# Nanobody design against a Bacteroidota SPOR domain-containing protein

Target, a SPOR domain-containing protein from Bacteroidota: MRNLNRKKVYLTIILTVFISLIGFTQQKEGIVKIETSAEIDEIIAKKKQFNKSLKKVNGYKIQLFYGNEKNSHKIKEESEALFPDISTKIIFSSPQWKVQVGNYRTRLEADRDLVEIKKEYPGAIVIASEIDIDN

Starting nanobody, numbered sequentially along the chain: QVKLQESGGGLVQPGGSLRLSCASSVPVSSFNFVGWYRQAPGKQRELVAGIFRSGRTGYADSVKGRFTISRDDAKNTVFLQMNSLTTEDTAVYYCNAKNTSLSSYAEYWGQGTQVTVSS

In silico complex, binder last:
Amino acid sequence: MRNLNRKKVYLTIILTVFISLIGFTQQKEGIVKIETSAEIDEIIAKKKQFNKSLKKVNGYKIQLFYGNEKNSHKIKEESEALFPDISTKIIFSSPQWKVQVGNYRTRLEADRDLVEIKKEYPGAIVIASEIDIDN
Amino acid sequence: QVKLQESGGGLVQPGGSLRLSCASSVPVSSFNFVGWYRQAPGKQRELVAGIFRSGRTGYADSVKGRFTISRDDAKNTVFLQMNSLTTEDTAVYYCNAKNTSLSSYAEYWGQGTQVTVSS
């Protein structure tokens, strides 16, 4: 679990890294035509296997917004610029689109980030949620 | 109704300065974001500078070091100080404000103010 307070100083660099990771996940299938190198094929396969190994557990997230899809995407872009160290996800839970940030194992960790997040999003709340962790 | 009114545009020589103002009919501190966008003829509207609720600011690369955004909560006004202007800065400048709550999103635009940089 990353600590938001330590990473605020590196906002621009960390945002670039998060955008690249999101892009790789969205683009992993069909991006690369590999004509000759088994080494390149192996690298692609290992990345795909790593993505499948992400583990989900019970924890907490911070909800920024619920409403329509268009506005959810706008808020996701805002949140990613403001808090590049924190993952932002849009969740469809019919009929609402929700914007949620973070993967916190404990309420205390979520409450620490909520302090900074409420400076920009005063209505943000901690919710109980299944979260992703790296092993 | 929320109203944003820009002022301070005009004609200026290259290397000159202008200060844009965006006056709000509601407290500017109530917005999550206030920004300046610009649109040159035939181009898409682009974000130039923004100030977030916390006071954190951001700038487009093309204006960093030359432009400064600031907020005066007592005057309900956001300013854009524009220095070292070039002809590439010629555009209509729009004030934009955004308000996000847990269950709502609202966006407001001013009418724009023309900035022309010409010798």
């Amino acid at each position: 679990m990353r600590n938001l307070n330590r990473k605020k100083v590196y906002l621009t660099i960390i945002l670039t890294v998060f955008i690249s990771l999101i892009g790789f996940t969205q683009q992993k299938e069909g991006i690369v035509k590999i004509e000759t190198s088994a080494e390149i094929d192996e690298i692609i396969a290992k990345k795909k296997q790593f993505n499948k190994s992400l583990k989900k557990v019970n924890g907490y997230k911070i909800q920024l917004f619920y409403g329509n899809e268009k506005n959810s995407h706008k808020i996701k872009e805002e949140s990613e610029a403001l808090f590049p160290d924190i993952s932002t996800k849009i969740i469809f839970s019919s009929p609402q689109w929700k914007v949620q940030v973070g993967n916190y194992r404990t309420r205390l960790e979520a409450d620490r980030d909520l302090v900074e997040i409420k400076k920009e999003y005063p209505g943000a709340i901690v919710i109980a949620s299944e979260i992703d962790i790296d092993n | 109704q929320v109203k944003l009114q820009e002022s301070g545009g005009g004609l200026v020589q290259p290397g000159g300065s202008l200060r844009l103002s965006c006056a709000s009919s509601v407290p500017v501190s109530s917005f999550n974001f206030v920004g300046w966008y610009r649109q040159a003829p035939g181009k898409q509207r682009e974000l130039v500078a923004g100030i977030f609720r916390s006071g954190r600011t951001g700038y487009a690369d093309s204006v960093k070091g030359r432009f400064t955004i600031s907020r005066d909560d007592a005057k309900n006004t956001v300013f854009l100080q524009m220095n070292s202007l070039t002809t590439e800065d010629t555009a209509v400048y729009y004030c934009n404000a955004k308000n996000t709550s847990l269950s709502s999103y609202a966006e407001y635009w001013g009418q724009g103010t023309q900035v022309t940089v010409s010798s």

All structures and binding effects here come from computation, not experiment.

## p.Arg56Met

The nanobody's Arg56, in CDR2, lies against target Leu82 and hydrogen-bonds to its backbone. The methionine mutant is expected to be a weaker binder than the starting design. Methionine keeps the Leu82 contact but cannot form that bond. The pose also shifts: binder Lys98 gains a salt bridge to target Glu78, while binder Arg53 loses packing against target Glu120 and Pro122.

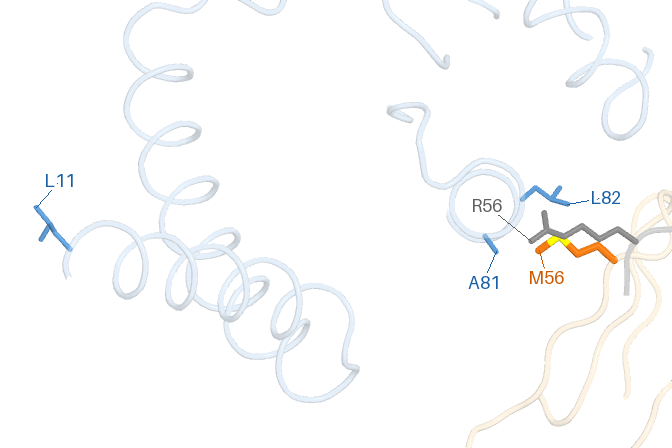
Substitution p.Arg56Met near target Ala81 and Leu82, with the old side chain gray, the new orange and target residues blue. The close-ups each come from a single predicted structure, whose polar contacts are dashed; the text follows the consensus of the predictions, so the two can differ.

## p.Thr100Ile

In CDR3, Thr100 touches target Ile75 and Tyr121. Isoleucine is predicted to strengthen binding, and this mutant becomes the current lead. The pose moves but both partners remain, suggesting that a nonpolar branched side chain suits this hydrophobic patch better than a hydroxyl does.

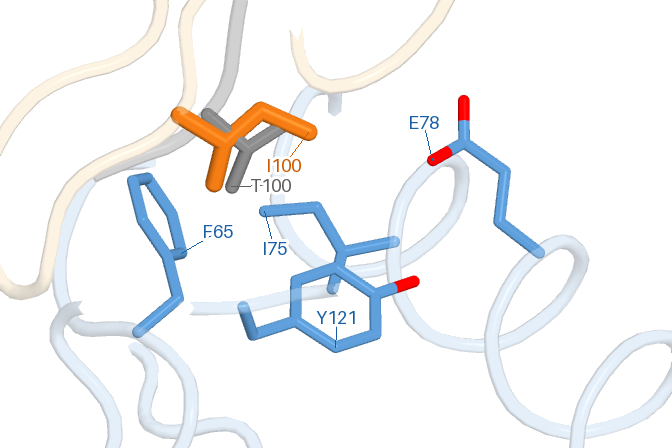
Substitution p.Thr100Ile among target Phe65, Ile75, Glu78 and Tyr121.

## p.Arg56Asn

In the current lead, Arg56 adds a salt bridge with target Glu120 to its Leu82 contacts. The predicted effect of asparagine is negative. Shorter and uncharged, it only grazes Glu120 and loses Leu82, which may explain the cost.

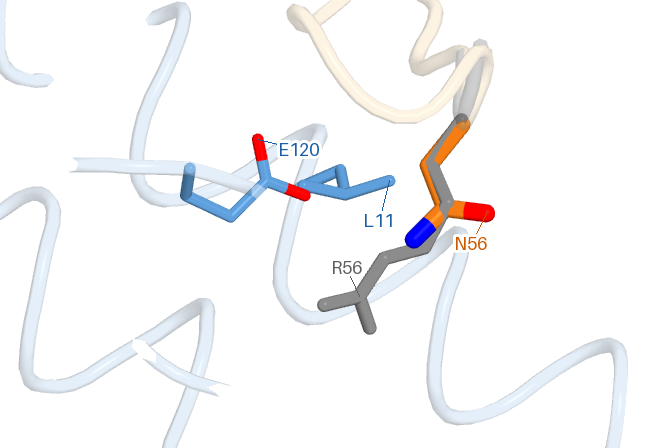
Substitution p.Arg56Asn near target Glu120, with the earlier binder laid onto the new pose.

## p.Phe52His, p.Ser54Ala and p.Lys98Ile

In CDR2, Phe52 rests on target Leu82, and Ser54 hydrogen-bonds to target Glu120 through both backbone and side chain. Lys98 in CDR3 brushes target Glu78. Together the substitutions are predicted to stabilize the complex, and all three enter the current lead.

His52 keeps Leu82 while touching and hydrogen-bonding to Glu78. Ala54 retains the backbone bond and nestles against target Lys119 and Glu120, while Ile98 makes no lasting contact. Binder Arg56 gains a bond to the backbone of target Ala81. CDR2 may fit more closely, but no single substitution can take the credit.

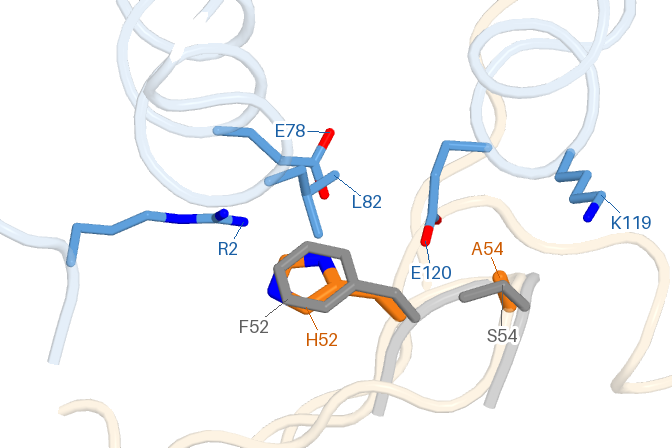
Substitutions p.Phe52His and p.Ser54Ala beside target Glu78, Leu82, Lys119 and Glu120.

## p.Gly58Lys and p.Ser101Thr

Gly58 in CDR2 has no consistent partner, and Ser101 in CDR3 skims target Leu64 and Phe65. This mutant is expected to be a stronger binder and becomes the current lead. The contacts at both positions are unchanged, so they do not explain the gain.

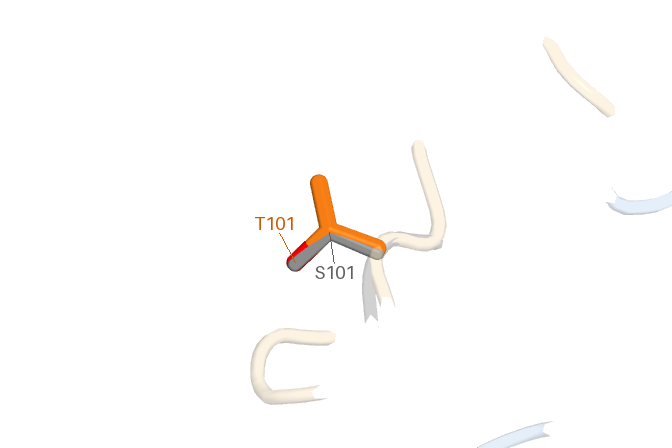
Substitution p.Ser101Thr, with no target residue close enough to draw.

## p.Ile100Tyr and p.Ser103Ala

Within CDR3, Ile100 now touches only target Ile75, and Ser103 meets target Tyr66. The pair is predicted to weaken binding sharply. The new tyrosine reaches Ile75 and Tyr121, and alanine keeps Tyr66, but binder Arg53 loses a hydrogen bond to the backbone of target Lys119. The ring may be too bulky, although the lost serine hydroxyl could also matter.

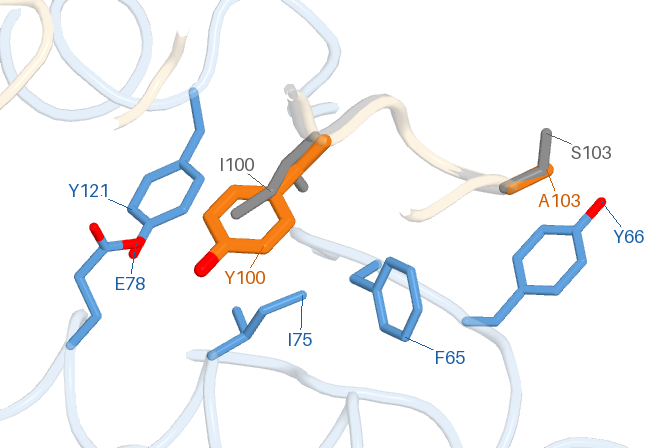
Substitutions p.Ile100Tyr and p.Ser103Ala near target Tyr66, Ile75 and Tyr121.

## p.Ile100Phe

Here only Ile100, the neighbor of target Ile75, changes. Phenylalanine is expected to hurt. It adds target Tyr121, and binder Glu107 gains a salt bridge with target Lys74. However, binder Arg53 again loses its Lys119 bond, and binder Tyr105 loses Lys74. An aromatic ring here seems to disturb contacts elsewhere.

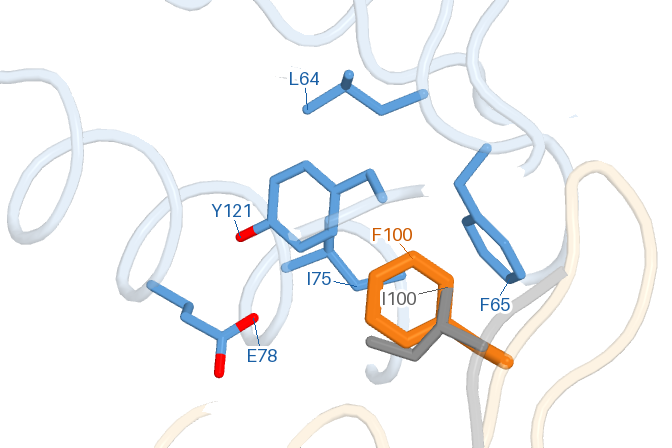
Substitution p.Ile100Phe among target Phe65, Ile75 and Tyr121.

## p.Arg56Tyr

Arg56 sits against target Leu82 and bonds to the Ala81 backbone. Tyrosine is predicted to destabilize the complex severely. The mutant cannot be placed reliably on the target, perhaps because a rigid ring fits poorly against this helix.

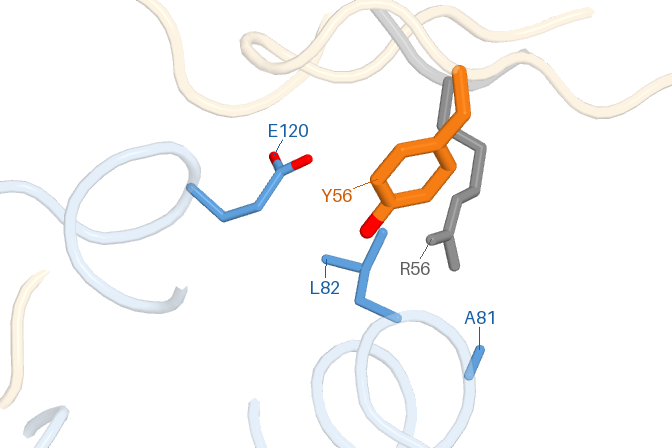
Substitution p.Arg56Tyr near target Ala81, Leu82 and Glu120, laid onto the earlier design's pose.

## p.Ser103Thr

Ser103 contacts Tyr66 on a target strand. With threonine, predicted binding is essentially unchanged, and the current lead stands. The contact persists, so the extra methyl group appears to fit without adding much.

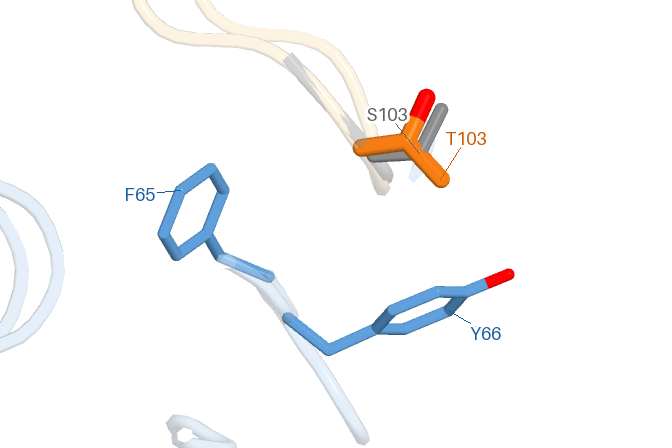
Substitution p.Ser103Thr beside target Phe65 and Tyr66.

## p.Asn32Arg, p.Ser103Ala and p.Ser104Ile

Asn32 in CDR1 hydrogen-bonds to the backbone of target Glu120. In CDR3, Ser103 touches target Tyr66 and Ser104 grazes target Phe65. The predicted effect is strongly negative, and no dependable binding arrangement emerges. Arginine may be too long to replace asparagine's bond, but the three effects cannot be separated.

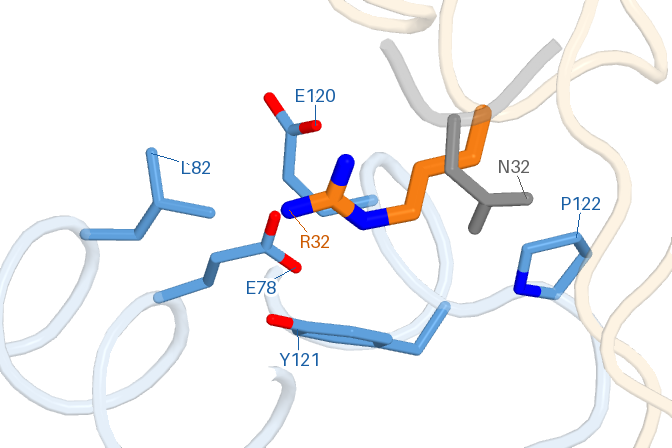
Substitution p.Asn32Arg near target Glu120, Tyr121 and Pro122.

## p.Arg56Val

Valine replaces Arg56, the partner of target Ala81 and Leu82. The predicted effect is about neutral, so arginine stays. Valine keeps Leu82 without the hydrogen bond, suggesting that bond is dispensable in this design. Methionine also kept Leu82 yet fared worse in the starting design, so that contact alone does not explain the results.

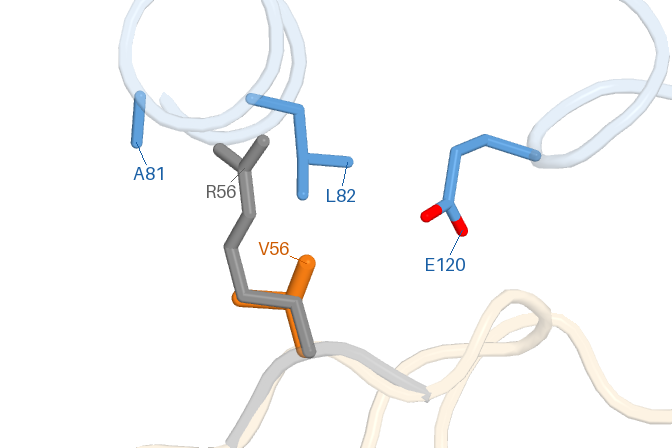
Substitution p.Arg56Val near target Ala81, Leu82 and Glu120.

## p.Arg53Phe and p.Leu102Trp

Arg53 in CDR2 hydrogen-bonds to target Lys119 and Glu120 and lies along Glu120 and Pro122. Leu102 in CDR3 fits against target Gln63, Tyr66 and Ile125, with a backbone-to-backbone bond to Tyr66. This mutant is expected to be a much weaker binder, and its placement is uncertain. Phenylalanine cannot supply the Lys119 bond and tryptophan may crowd the strands; either could be responsible.

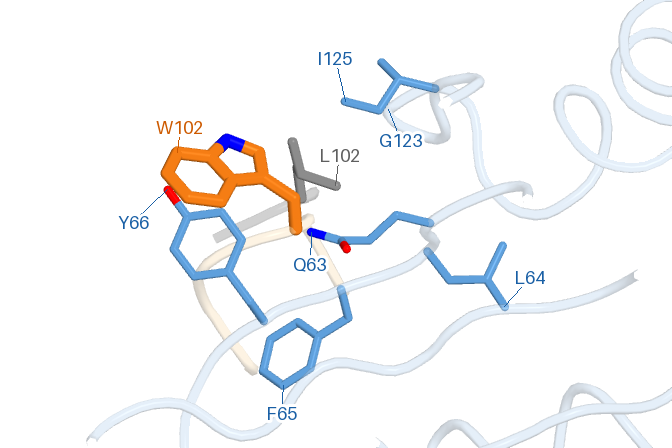
Substitution p.Leu102Trp near target Gln63, Tyr66 and Ile125, laid onto the earlier design's pose.

## p.Leu102Gly and p.Tyr105Ser

Leu102 covers the target's strands around Tyr66, while Tyr105, also in CDR3, spans target Phe65 and the helix residues Asn71, Lys74 and Ile75. These substitutions are expected to hurt badly. The model finds no convincing complex, probably because two well-packed side chains are lost at once.

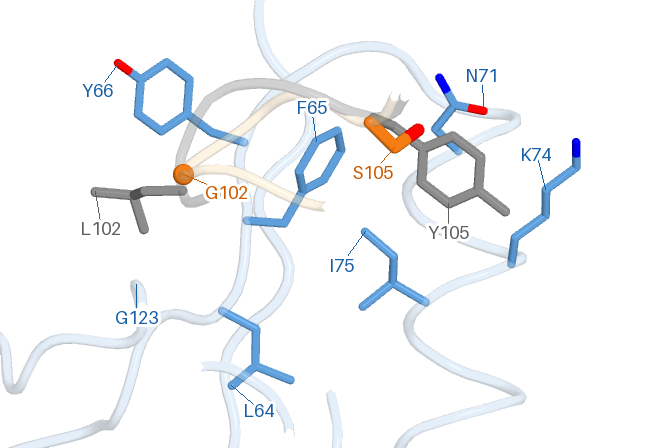
Substitutions p.Leu102Gly and p.Tyr105Ser near target Phe65, Tyr66, Lys74 and Ile75, laid onto the earlier design's pose.

## p.His52Phe

In the current lead, His52 touches target Glu78 and Leu82 without a hydrogen bond. Restoring phenylalanine makes little predicted difference, and histidine is retained. Both contacts survive, and binder Ile100 regains target Tyr121. Either ring seems adequate, so histidine probably did not drive the earlier triple mutant's gain.

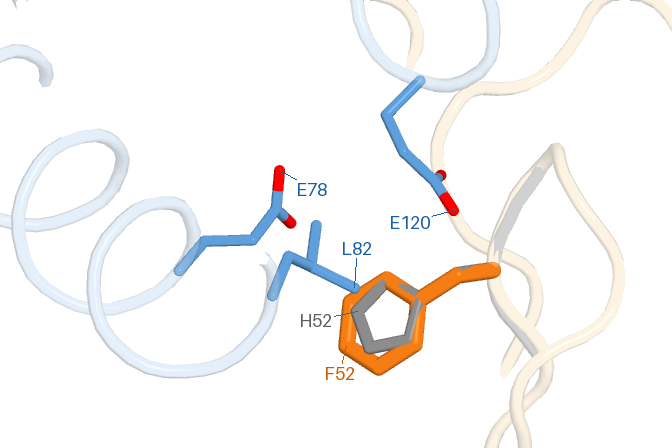
Substitution p.His52Phe beside target Glu78 and Leu82.

## p.Ala54Pro and p.Tyr105Phe

Ala54 touches target Lys119 and Glu120, bonding to the latter through its backbone; Tyr105 spans target Phe65, Asn71, Lys74 and Ile75. The pair is predicted to destabilize the complex greatly. Phenylalanine keeps all of tyrosine's partners, whereas proline loses Lys119 and the bond. Lacking a backbone NH, proline is the likelier cause, though neither substitution is tested alone.

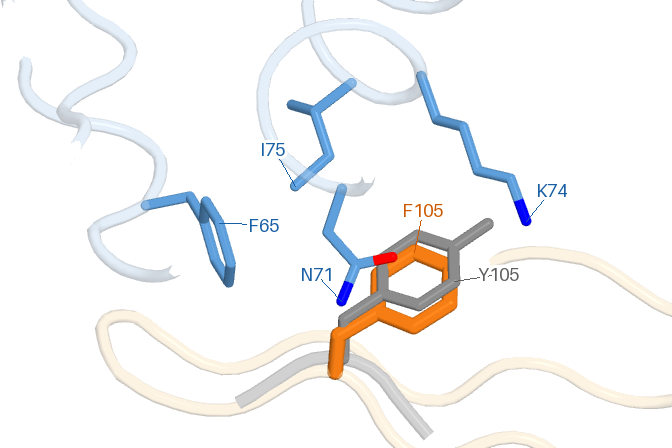
Substitution p.Tyr105Phe among target Phe65, Asn71, Lys74 and Ile75.

## p.Asn32Asp and p.Ser103Pro

Asn32 bonds to the backbone of target Glu120, and Ser103 rests against target Tyr66. A far weaker binder is expected, with no trustworthy pose. Aspartate cannot donate that bond and brings negative charge near a glutamate, while proline may distort CDR3. Either could account for the loss.

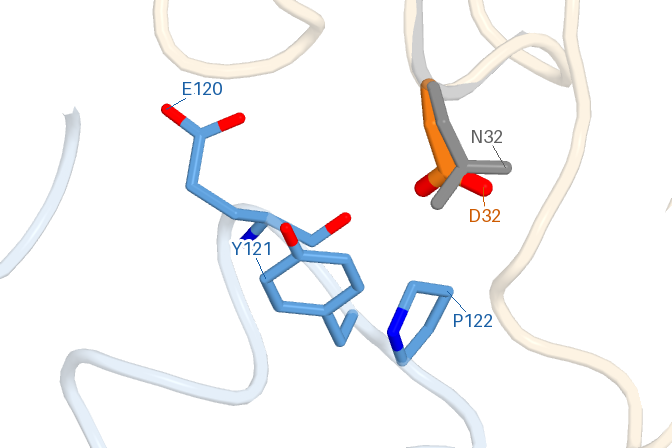
Substitution p.Asn32Asp near target Glu120, Tyr121 and Pro122, laid onto the earlier design's pose.

## p.Tyr105Thr

This substitution alone removes the ring lying across target Phe65, Asn71, Lys74 and Ile75. It is predicted to weaken binding drastically, leaving the nanobody's position unresolved. Threonine is probably too small to bridge strand and helix.

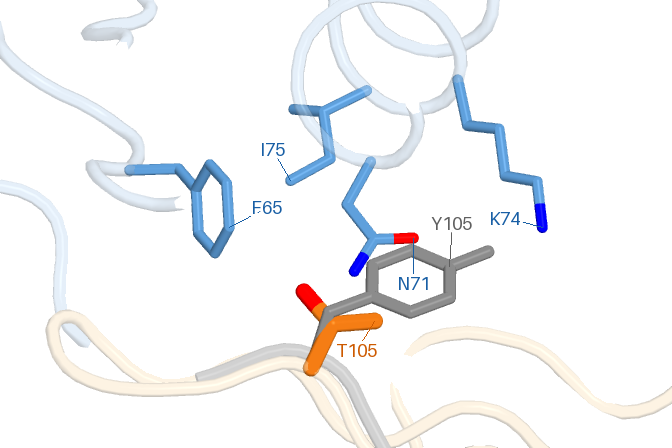
Substitution p.Tyr105Thr near target Phe65, Asn71, Lys74 and Ile75, laid onto the earlier design's pose.

## The final design

The best design carries p.Phe52His, p.Ser54Ala, p.Gly58Lys, p.Lys98Ile, p.Thr100Ile and p.Ser101Thr. It is expected to be a much stronger binder than the starting nanobody, and its interface is modelled with confidence.

Final sequence: QVKLQESGGGLVQPGGSLRLSCASSVPVSSFNFVGWYRQAPGKQRELVAGIHRAGRTKYADSVKGRFTISRDDAKNTVFLQMNSLTTEDTAVYYCNAINITLSSYAEYWGQGTQVTVSS

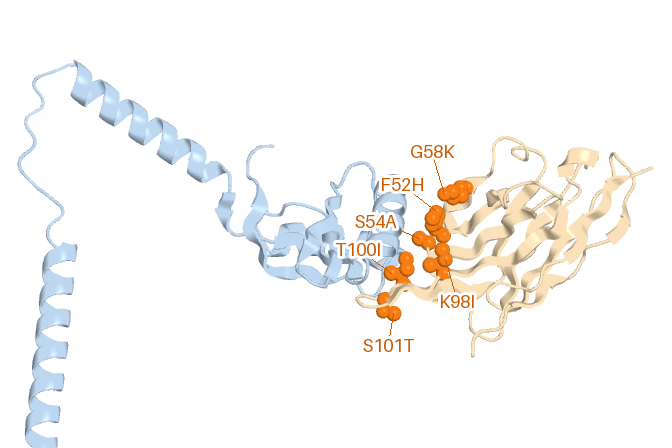
The final complex, with the target pale blue, the binder pale orange and side chains that differ from the start as orange spheres.

## What this target wants from a binder

The predictions favor hydrophobic packing from CDR3. Binder position 105 appears to need a large ring across target Phe65 and the Asn71–Ile75 helix. Position 100 does best with isoleucine against target Ile75. Leu102 and a small serine or threonine at 103 cover target Tyr66.

Around target Lys119 and Glu120, the favored designs keep hydrogen bonds from binder Asn32, Arg53 and the backbone of a small residue at 54. Beside target Leu82, histidine or phenylalanine serves at binder position 52, and arginine or valine at 56.

The predictions argue against aromatic residues at binder position 100, small ones at 105, and tyrosine, asparagine or methionine at 56. Replacing Asn32, Arg53 or Leu102, or placing proline at 54 or 103, also looks risky, although that evidence comes only from combined substitutions.